# Shaping a minibinder against a ClbS/DfsB family four-helix bundle protein

The starting design is an 89-residue helical minibinder that lays its first helix across the target, a ClbS/DfsB family four-helix bundle protein from Chloroflexota.

Target sequence, possibly one domain of the protein: MDKQLTTAQLLEVMHTARSNWEALLREAGEARLTEPGVEGDWSLKDIIAHITYFETWATNCLMAIRRGEPLPLPEYKGLSIDEENALIYERQRSLPLADVLRDSQISFQRSIESVQGLHDDDLYDVKFTRATGVAWSVHDLLDGDTYEHYQEHSVSVRAWLDRVAAH

Starting design: MRRNLTRRERKRLKKMVRLYLQEALKDYKEDANPANLAELIEVLRFARDNGLSFGEVYDLLDFILDWLGFDEASQEEVFRIAERVFEER

Backbone model:
Amino acid sequence: MDKQLTTAQLLEVMHTARSNWEALLREAGEARLTEPGVEGDWSLKDIIAHITYFETWATNCLMAIRRGEPLPLPEYKGLSIDEENALIYERQRSLPLADVLRDSQISFQRSIESVQGLHDDDLYDVKFTRATGVAWSVHDLLDGDTYEHYQEHSVSVRAWLDRVAAH
Amino acid sequence: MRRNLTRRERKRLKKMVRLYLQEALKDYKEDANPANLAELIEVLRFARDNGLSFGEVYDLLDFILDWLGFDEASQEEVFRIAERVFEER
């Protein structure tokens, strides 16, 4: 039983999820953001870059839909979900932390901008997205790759923070 | 046995397949040559091998073929190609 959000409510959920995520990052402290082992071999830096990648793609899709422009294709063709994640991880692990953090902030702001000014009806009306060649709602395009993605990884990050604080 | 995809991951897979099918079908509509047919088949195999059902792919094709303006005979041809790909499994 899913409740439909207004645009204002979606923006509030996105801001709250981001604020909670940033609080976890602040609790970890900058010196710990590169420690491996938060999720498998991944550090918080790796998780941040992973979220940024998918958030950016989903945001680009919505902006293209709003502008009547062609949708961006996935960067890597023919990869399974696990193969795509692994390839992106390997490519991004050499990025400087400062670049990862900057890109994360830019991506979040763009995700907010992509939602601003949408009418409440546009979030769930597949007729809006079908006219531009997409068979799913605006909310379905965004939810998993924006605010839900922060929430999903927060579980592992919280567990890791509690573990390292105990030692 | 392949792991189950999460709800988010399944949405991602459908988004990828949707875009790949759109590109392959655009090319196939413009010129139904063997190379373009082979590309369409490879995308359909990708969808199958990554865990989409025939019904899920059927729904994507139904939307895309209508959106791209395939005539009825051409739509029937594409559905039959997809059916054969999924019967290979």

All structures and binding effects here are computed, not measured in a laboratory.

On the binder's first helix, R7, R8, K11 and K15 meet an acidic stretch of the target between D140 and E152, while R12, M16, L19 and Y20 lie over a more hydrophobic area that includes the target's F54, W57 and P74. The binder's second helix touches the target loop around K77, and its third rests against the loop around G133.

## Round 1: E9L

E9L is predicted to make the binder far less potent than the starting design. The binder's E9, in the first helix, rests on the target's I81 and sits near the like-charged D82, so leucine looks reasonable on paper. Yet the variant cannot be placed on the target with confidence, leaving no contacts to explain the drop. E9 stays.

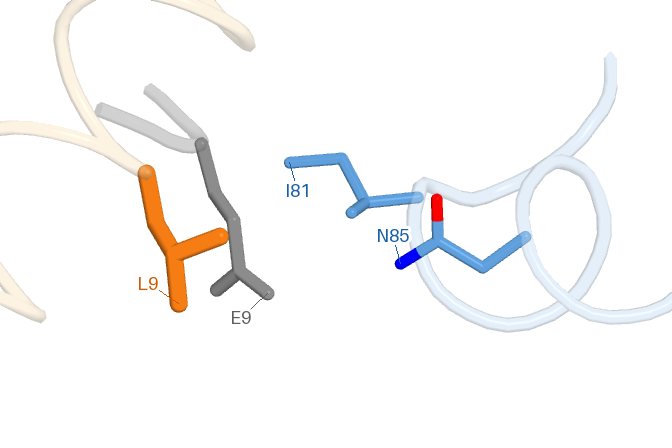
E9L near the target's I81 and N85, with the old side chain in gray, the new one in orange and target residues in blue. These views use one predicted model apiece and draw its polar contacts as dashes; the discussion ignores those that don't recur across predictions.

## Round 2: Q22S and E39R

Modeling suggests that with Q22S and E39R the binder roughly retains its affinity. Serine at binder position 22 only grazes the target's G133, as glutamine does. On the second helix, arginine gives up E39's salt bridge to the target's K77 and finds no steady partner. The binder's L5, L19 and Y20 also shed some packing. The salt bridge appears dispensable, but neither change is kept.

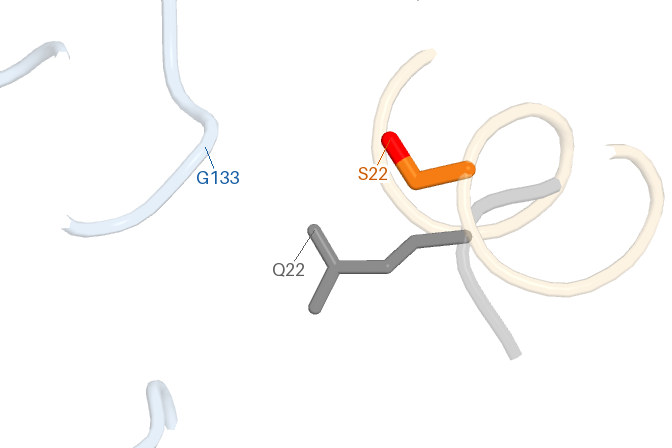
Q22S beside the target's G133.

## Round 3: E23Q

The E23Q variant is expected to bind about as well as the starting design. The binder's E23 leans on the target's L73, whereas glutamine makes no lasting contact. That first-helix contact probably contributes little, and the design stays as it is.

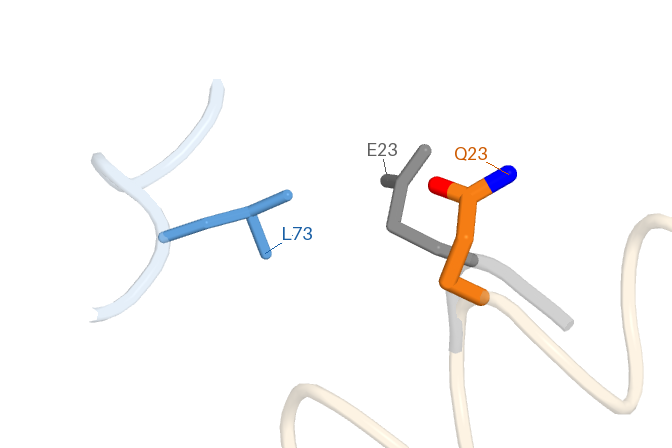
E23Q beside the target's L73.

## Round 4: R12Y and F63Q

With R12Y and F63Q, predicted binding goes up. The binder's R12 lies against the target's F54 and I81 and forms a salt bridge with E84. Tyrosine keeps that packing, extends it to W57 and E84, and hydrogen bonds to E84. An aromatic ring with a polar tip plausibly suits a hydrophobic patch with an acid at its edge.

On the third helix, the binder's F63 covers the target's R130, G133, V134 and A135, while glutamine just brushes A135. Elsewhere, the binder's K15 gains a hydrogen bond to the target's D140 backbone, and L19, Y20 and E23 lose some contact with the loop around P74. Tyrosine is the tempting explanation, but the changes arrive together, so the credit cannot be divided. Both go into the best design so far.

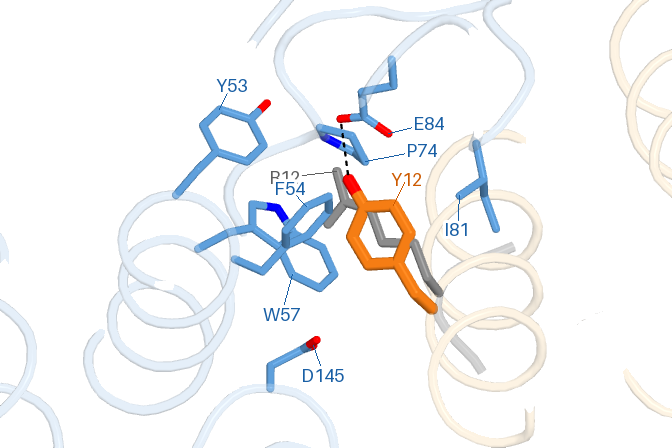
R12Y among the target's Y53, F54, W57, P74, I81, E84 and D145.

## Round 5: R7N and Q22V

Given R7N and Q22V, the binder is predicted to bind much like the best design so far. Asparagine loses the salt bridges from the binder's R7 to the target's D143 and E148, and valine loosens position 22's contact with the target's G133. The binder's K11 switches from the target's D140 to E148, which may help compensate. Neither change carries forward.

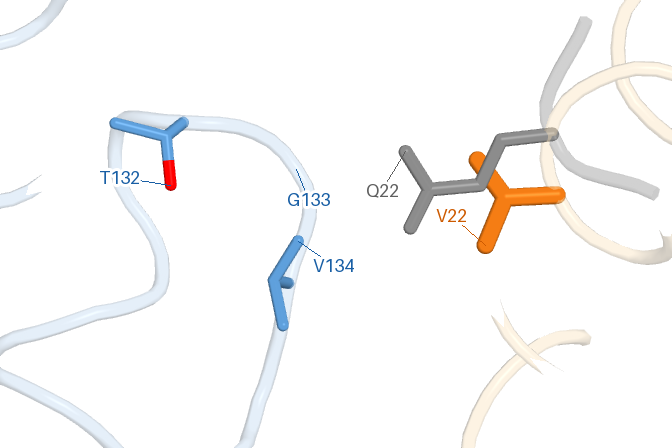
Q22V beside the target's T132, G133 and V134.

## Round 6: Y20R

Y20R may leave the binder about equally potent, by prediction. The binder's Y20 rests on the target's P74 and K77, while arginine only skims L73, K77 and G78. The binder's Y12 picks up contact with the target's P74, perhaps making up for the missing ring. With no net gain, Y20 stays.

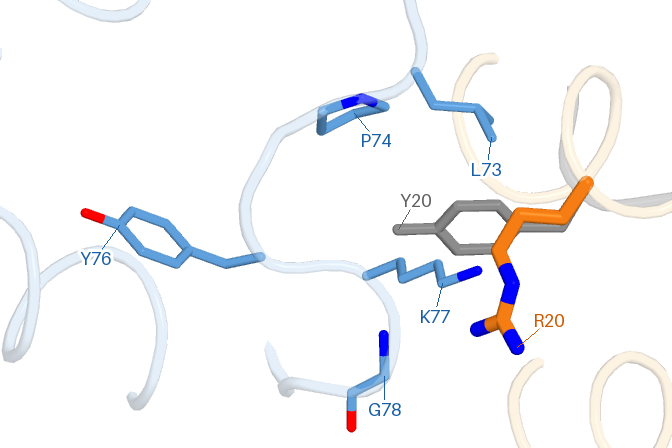
Y20R along the target's L73, P74, Y76, K77 and G78.

## Round 7: E9Q and Q22M

Modeling suggests that affinity holds about steady with E9Q and Q22M. Glutamine at binder position 9 still rests on the target's I81 and removes the like charge near D82. Methionine at 22 reaches the target's V134 as well as G133. Neither apparent improvement registers, and neither is kept. Set beside round 1, this suggests that position 9 can do without its charge but may need to stay polar.

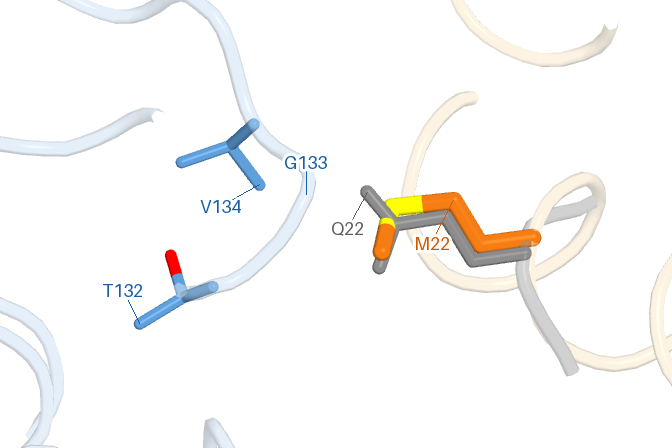
Q22M beside the target's T132, G133 and V134.

## Round 8: K15R and E23I

The variant with K15R and E23I is expected to bind less tightly than the best design so far. The binder's K15 lies along the target's W57, W136 and L141, hydrogen bonds to the D140 and L141 backbones, and pairs with D145. Arginine preserves much of this but loses W57 and the D140 bond. Isoleucine at binder position 23 firms up a faint contact with the target's L73.

Arginine's broad, flat head may fit poorly where lysine's compact tip sits, although the pairing prevents blaming it alone. Both changes are dropped.

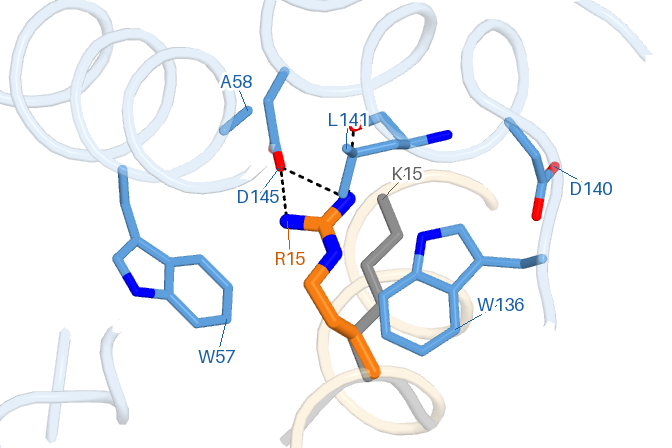
K15R among the target's W57, A58, W136, D140, L141 and D145.

## Round 9: E9L and Y20M

With E9L and Y20M, predicted binding goes down sharply. No reliable bound arrangement emerges, so there is no telling what replaces the binder's E9 contact with the target's I81, or Y20's with P74 and K77. E9L does similar damage alone in round 1, making it the likelier cause. Neither change is kept.

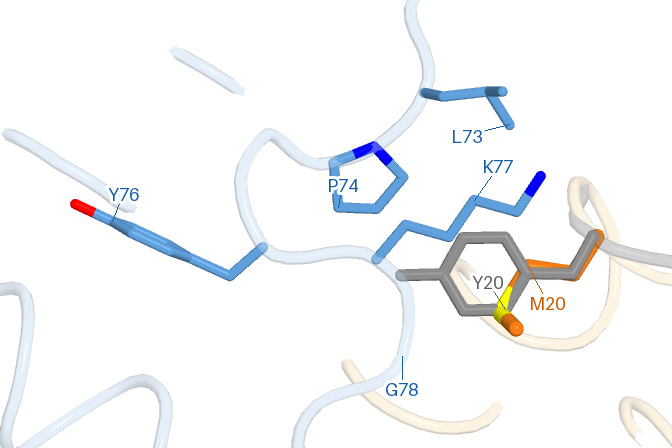
Y20M along the target's L73, P74, Y76, K77 and G78.

## Round 10: E39W

If the binder is given E39W, it will likely bind worse, according to the prediction. Tryptophan loses E39's salt bridge to the target's K77 and makes no stable contact of its own. Arginine loses the same bridge in round 2 without an apparent penalty, so the trouble may be a bulky hydrophobic ring with nothing on the target to cover. E39 stays.

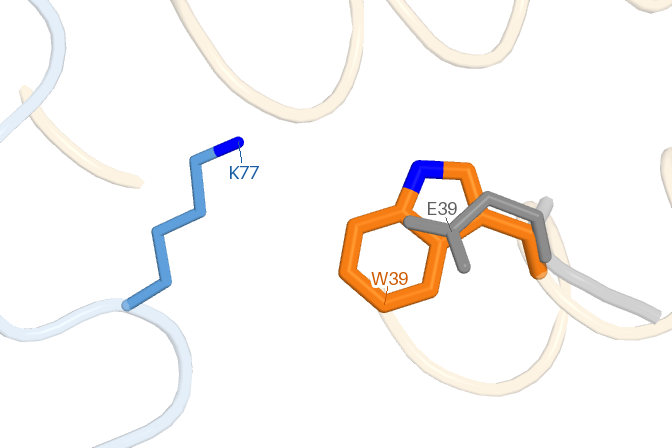
E39W near the target's K77.

## Round 11: L19H

L19H is predicted to make the binder less potent than the best design so far. The binder's L19, in the first helix, nestles among the target's W57, L71, L73 and W136. Histidine retains only a glancing contact with L73. A polar ring probably suits this greasy cluster poorly, and a new salt bridge from the binder's D66 to the target's R130 does not make up for it. L19 stays.

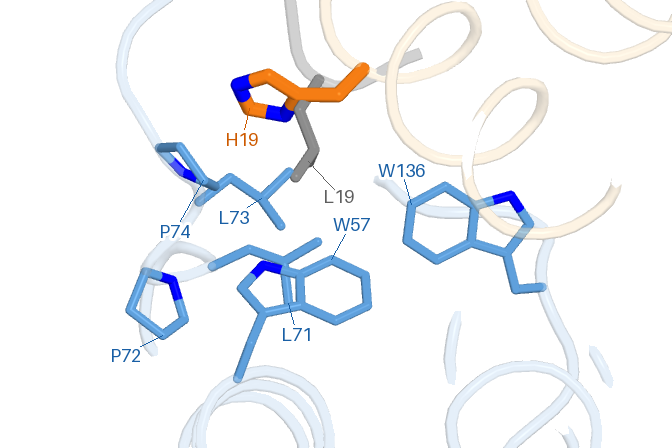
L19H among the target's W57, L71, P72, L73, P74 and W136.

## Round 12: L5F

Modeling suggests that the binder keeps about the same affinity with L5F. The binder's L5, in the loop before the first helix, touches the target's I81, while phenylalanine settles on nothing. The binder's E9 also ceases to sit close to the target's D82. Either both effects are minor or they offset each other. The change is not adopted.

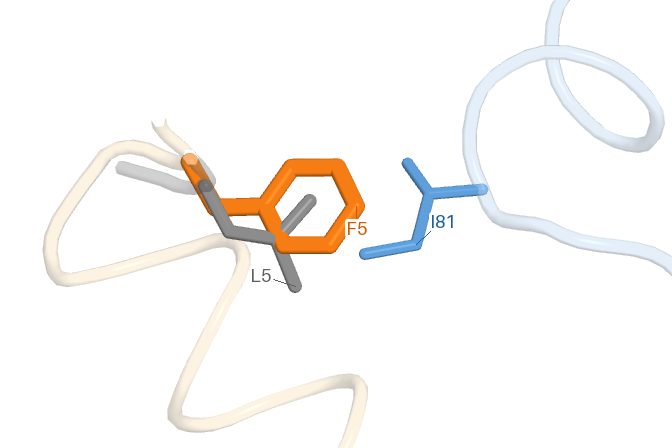
L5F near the target's I81.

## Round 13: R3K and L19N

The variant with R3K and L19N is expected to bind far less tightly than the best design so far. Beforehand, the binder's R3, in the opening loop, pairs with the target's D82, and L19 fills the hydrophobic cluster. Afterward, the modeled placement is too uncertain to read contacts from. Lysine preserves the charge, whereas asparagine puts a polar group where histidine already fares poorly. L19N is therefore the stronger suspect, though it is not tested alone. Both are discarded.

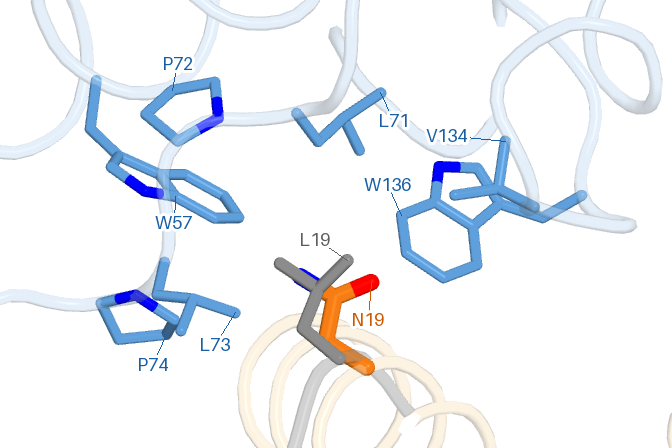
L19N among the target's W57, L71, P72, L73, P74, V134 and W136.

## Round 14: R18H

With R18H, predicted binding goes up. The binder's R18, in the first helix, hydrogen bonds to the target's G133 backbone and lies against V134, A135 and W136. Histidine keeps all of this except A135, and the binder's Q22 gains a hydrogen bond to the target's T132 backbone. A compact ring may do the same job with less flexibility to lose, though the contacts alone do not establish why it helps. R18H joins the best design so far.

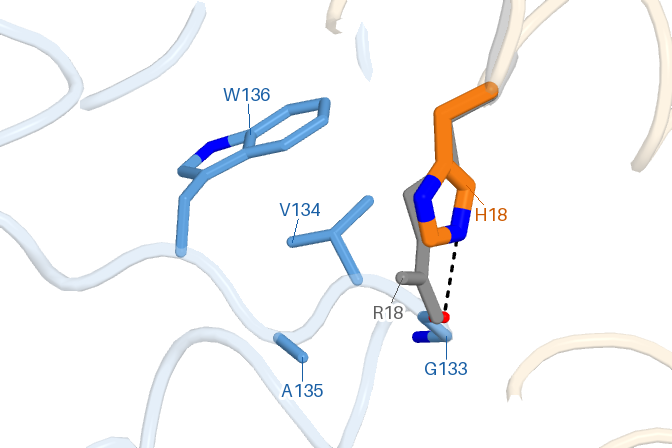
R18H against the target's G133, V134, A135 and W136.

## Round 15: M16K

Given M16K, the binder is predicted to bind better than the best design so far. The binder's M16, also in the first helix, contacts only the target's P74. Lysine keeps that contact, adds K77, hydrogen bonds to the Y76 and L79 backbones, and forms a salt bridge with E84. The binder's L19 and Y20 also gain contacts with the target's P74.

The likely reason is that lysine's hydrocarbon stem stands in for methionine while its charged tip satisfies backbone oxygens and an acid, which methionine cannot do. M16K carries forward.

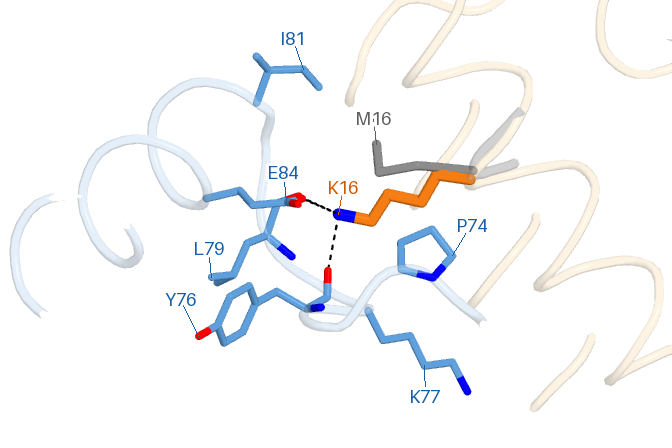
M16K among the target's P74, Y76, K77, L79, I81 and E84.

## Round 16: E39N

E39N may leave the binder about equally potent, by prediction. Asparagine replaces the salt bridge from the binder's E39 to the target's K77 with a hydrogen bond. This fits the idea that the position accepts various polar side chains. E39 stays.

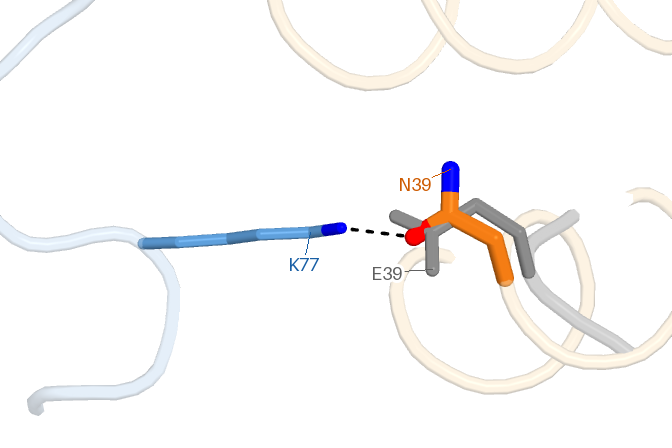
E39N beside the target's K77.

## The best design and what the target wants

The best design overall comes from round 15 and carries R12Y, M16K, R18H and F63Q. It is predicted to bind far better than the start, with a confidently modeled interface.

Final design: MRRNLTRRERKYLKKKVHLYLQEALKDYKEDANPANLAELIEVLRFARDNGLSFGEVYDLLDQILDWLGFDEASQEEVFRIAERVFEER

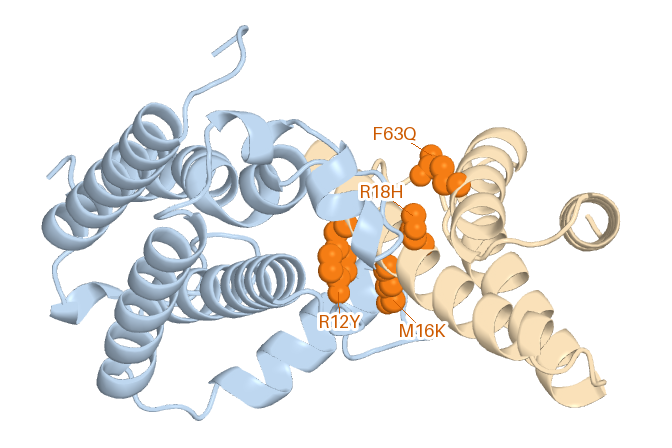
The whole final complex, with the target in pale blue, the binder in pale orange and the side chains that differ from the start as orange spheres.

The predictions favor an interface carried by the binder's first helix. Position 19 wants a hydrophobic side chain such as leucine, against the target's L71, P74 and W136. Position 16 favors lysine, reaching the target's loop backbone and E84, and position 18 favors histidine against G133, V134 and W136. Tyrosine at 12 fits the target's F54, W57 and E84, though its benefit is seen only together with F63Q. Lysine is the safer choice at 15, between the target's tryptophans and the backbone of D140 and L141. The binder's R8 and K11 complement the target's acidic stretch but are never varied.

Binder positions 5, 7, 20, 22 and 23 appear more forgiving, accepting some substitutions without a predicted gain. The changes to avoid are polar residues at 19, leucine at 9, tryptophan at 39, and K15R combined with E23I. Overall, the predictions favor side chains that lie against the target's hydrophobic surface and, where an acid or backbone oxygen is within reach, offer it a polar tip.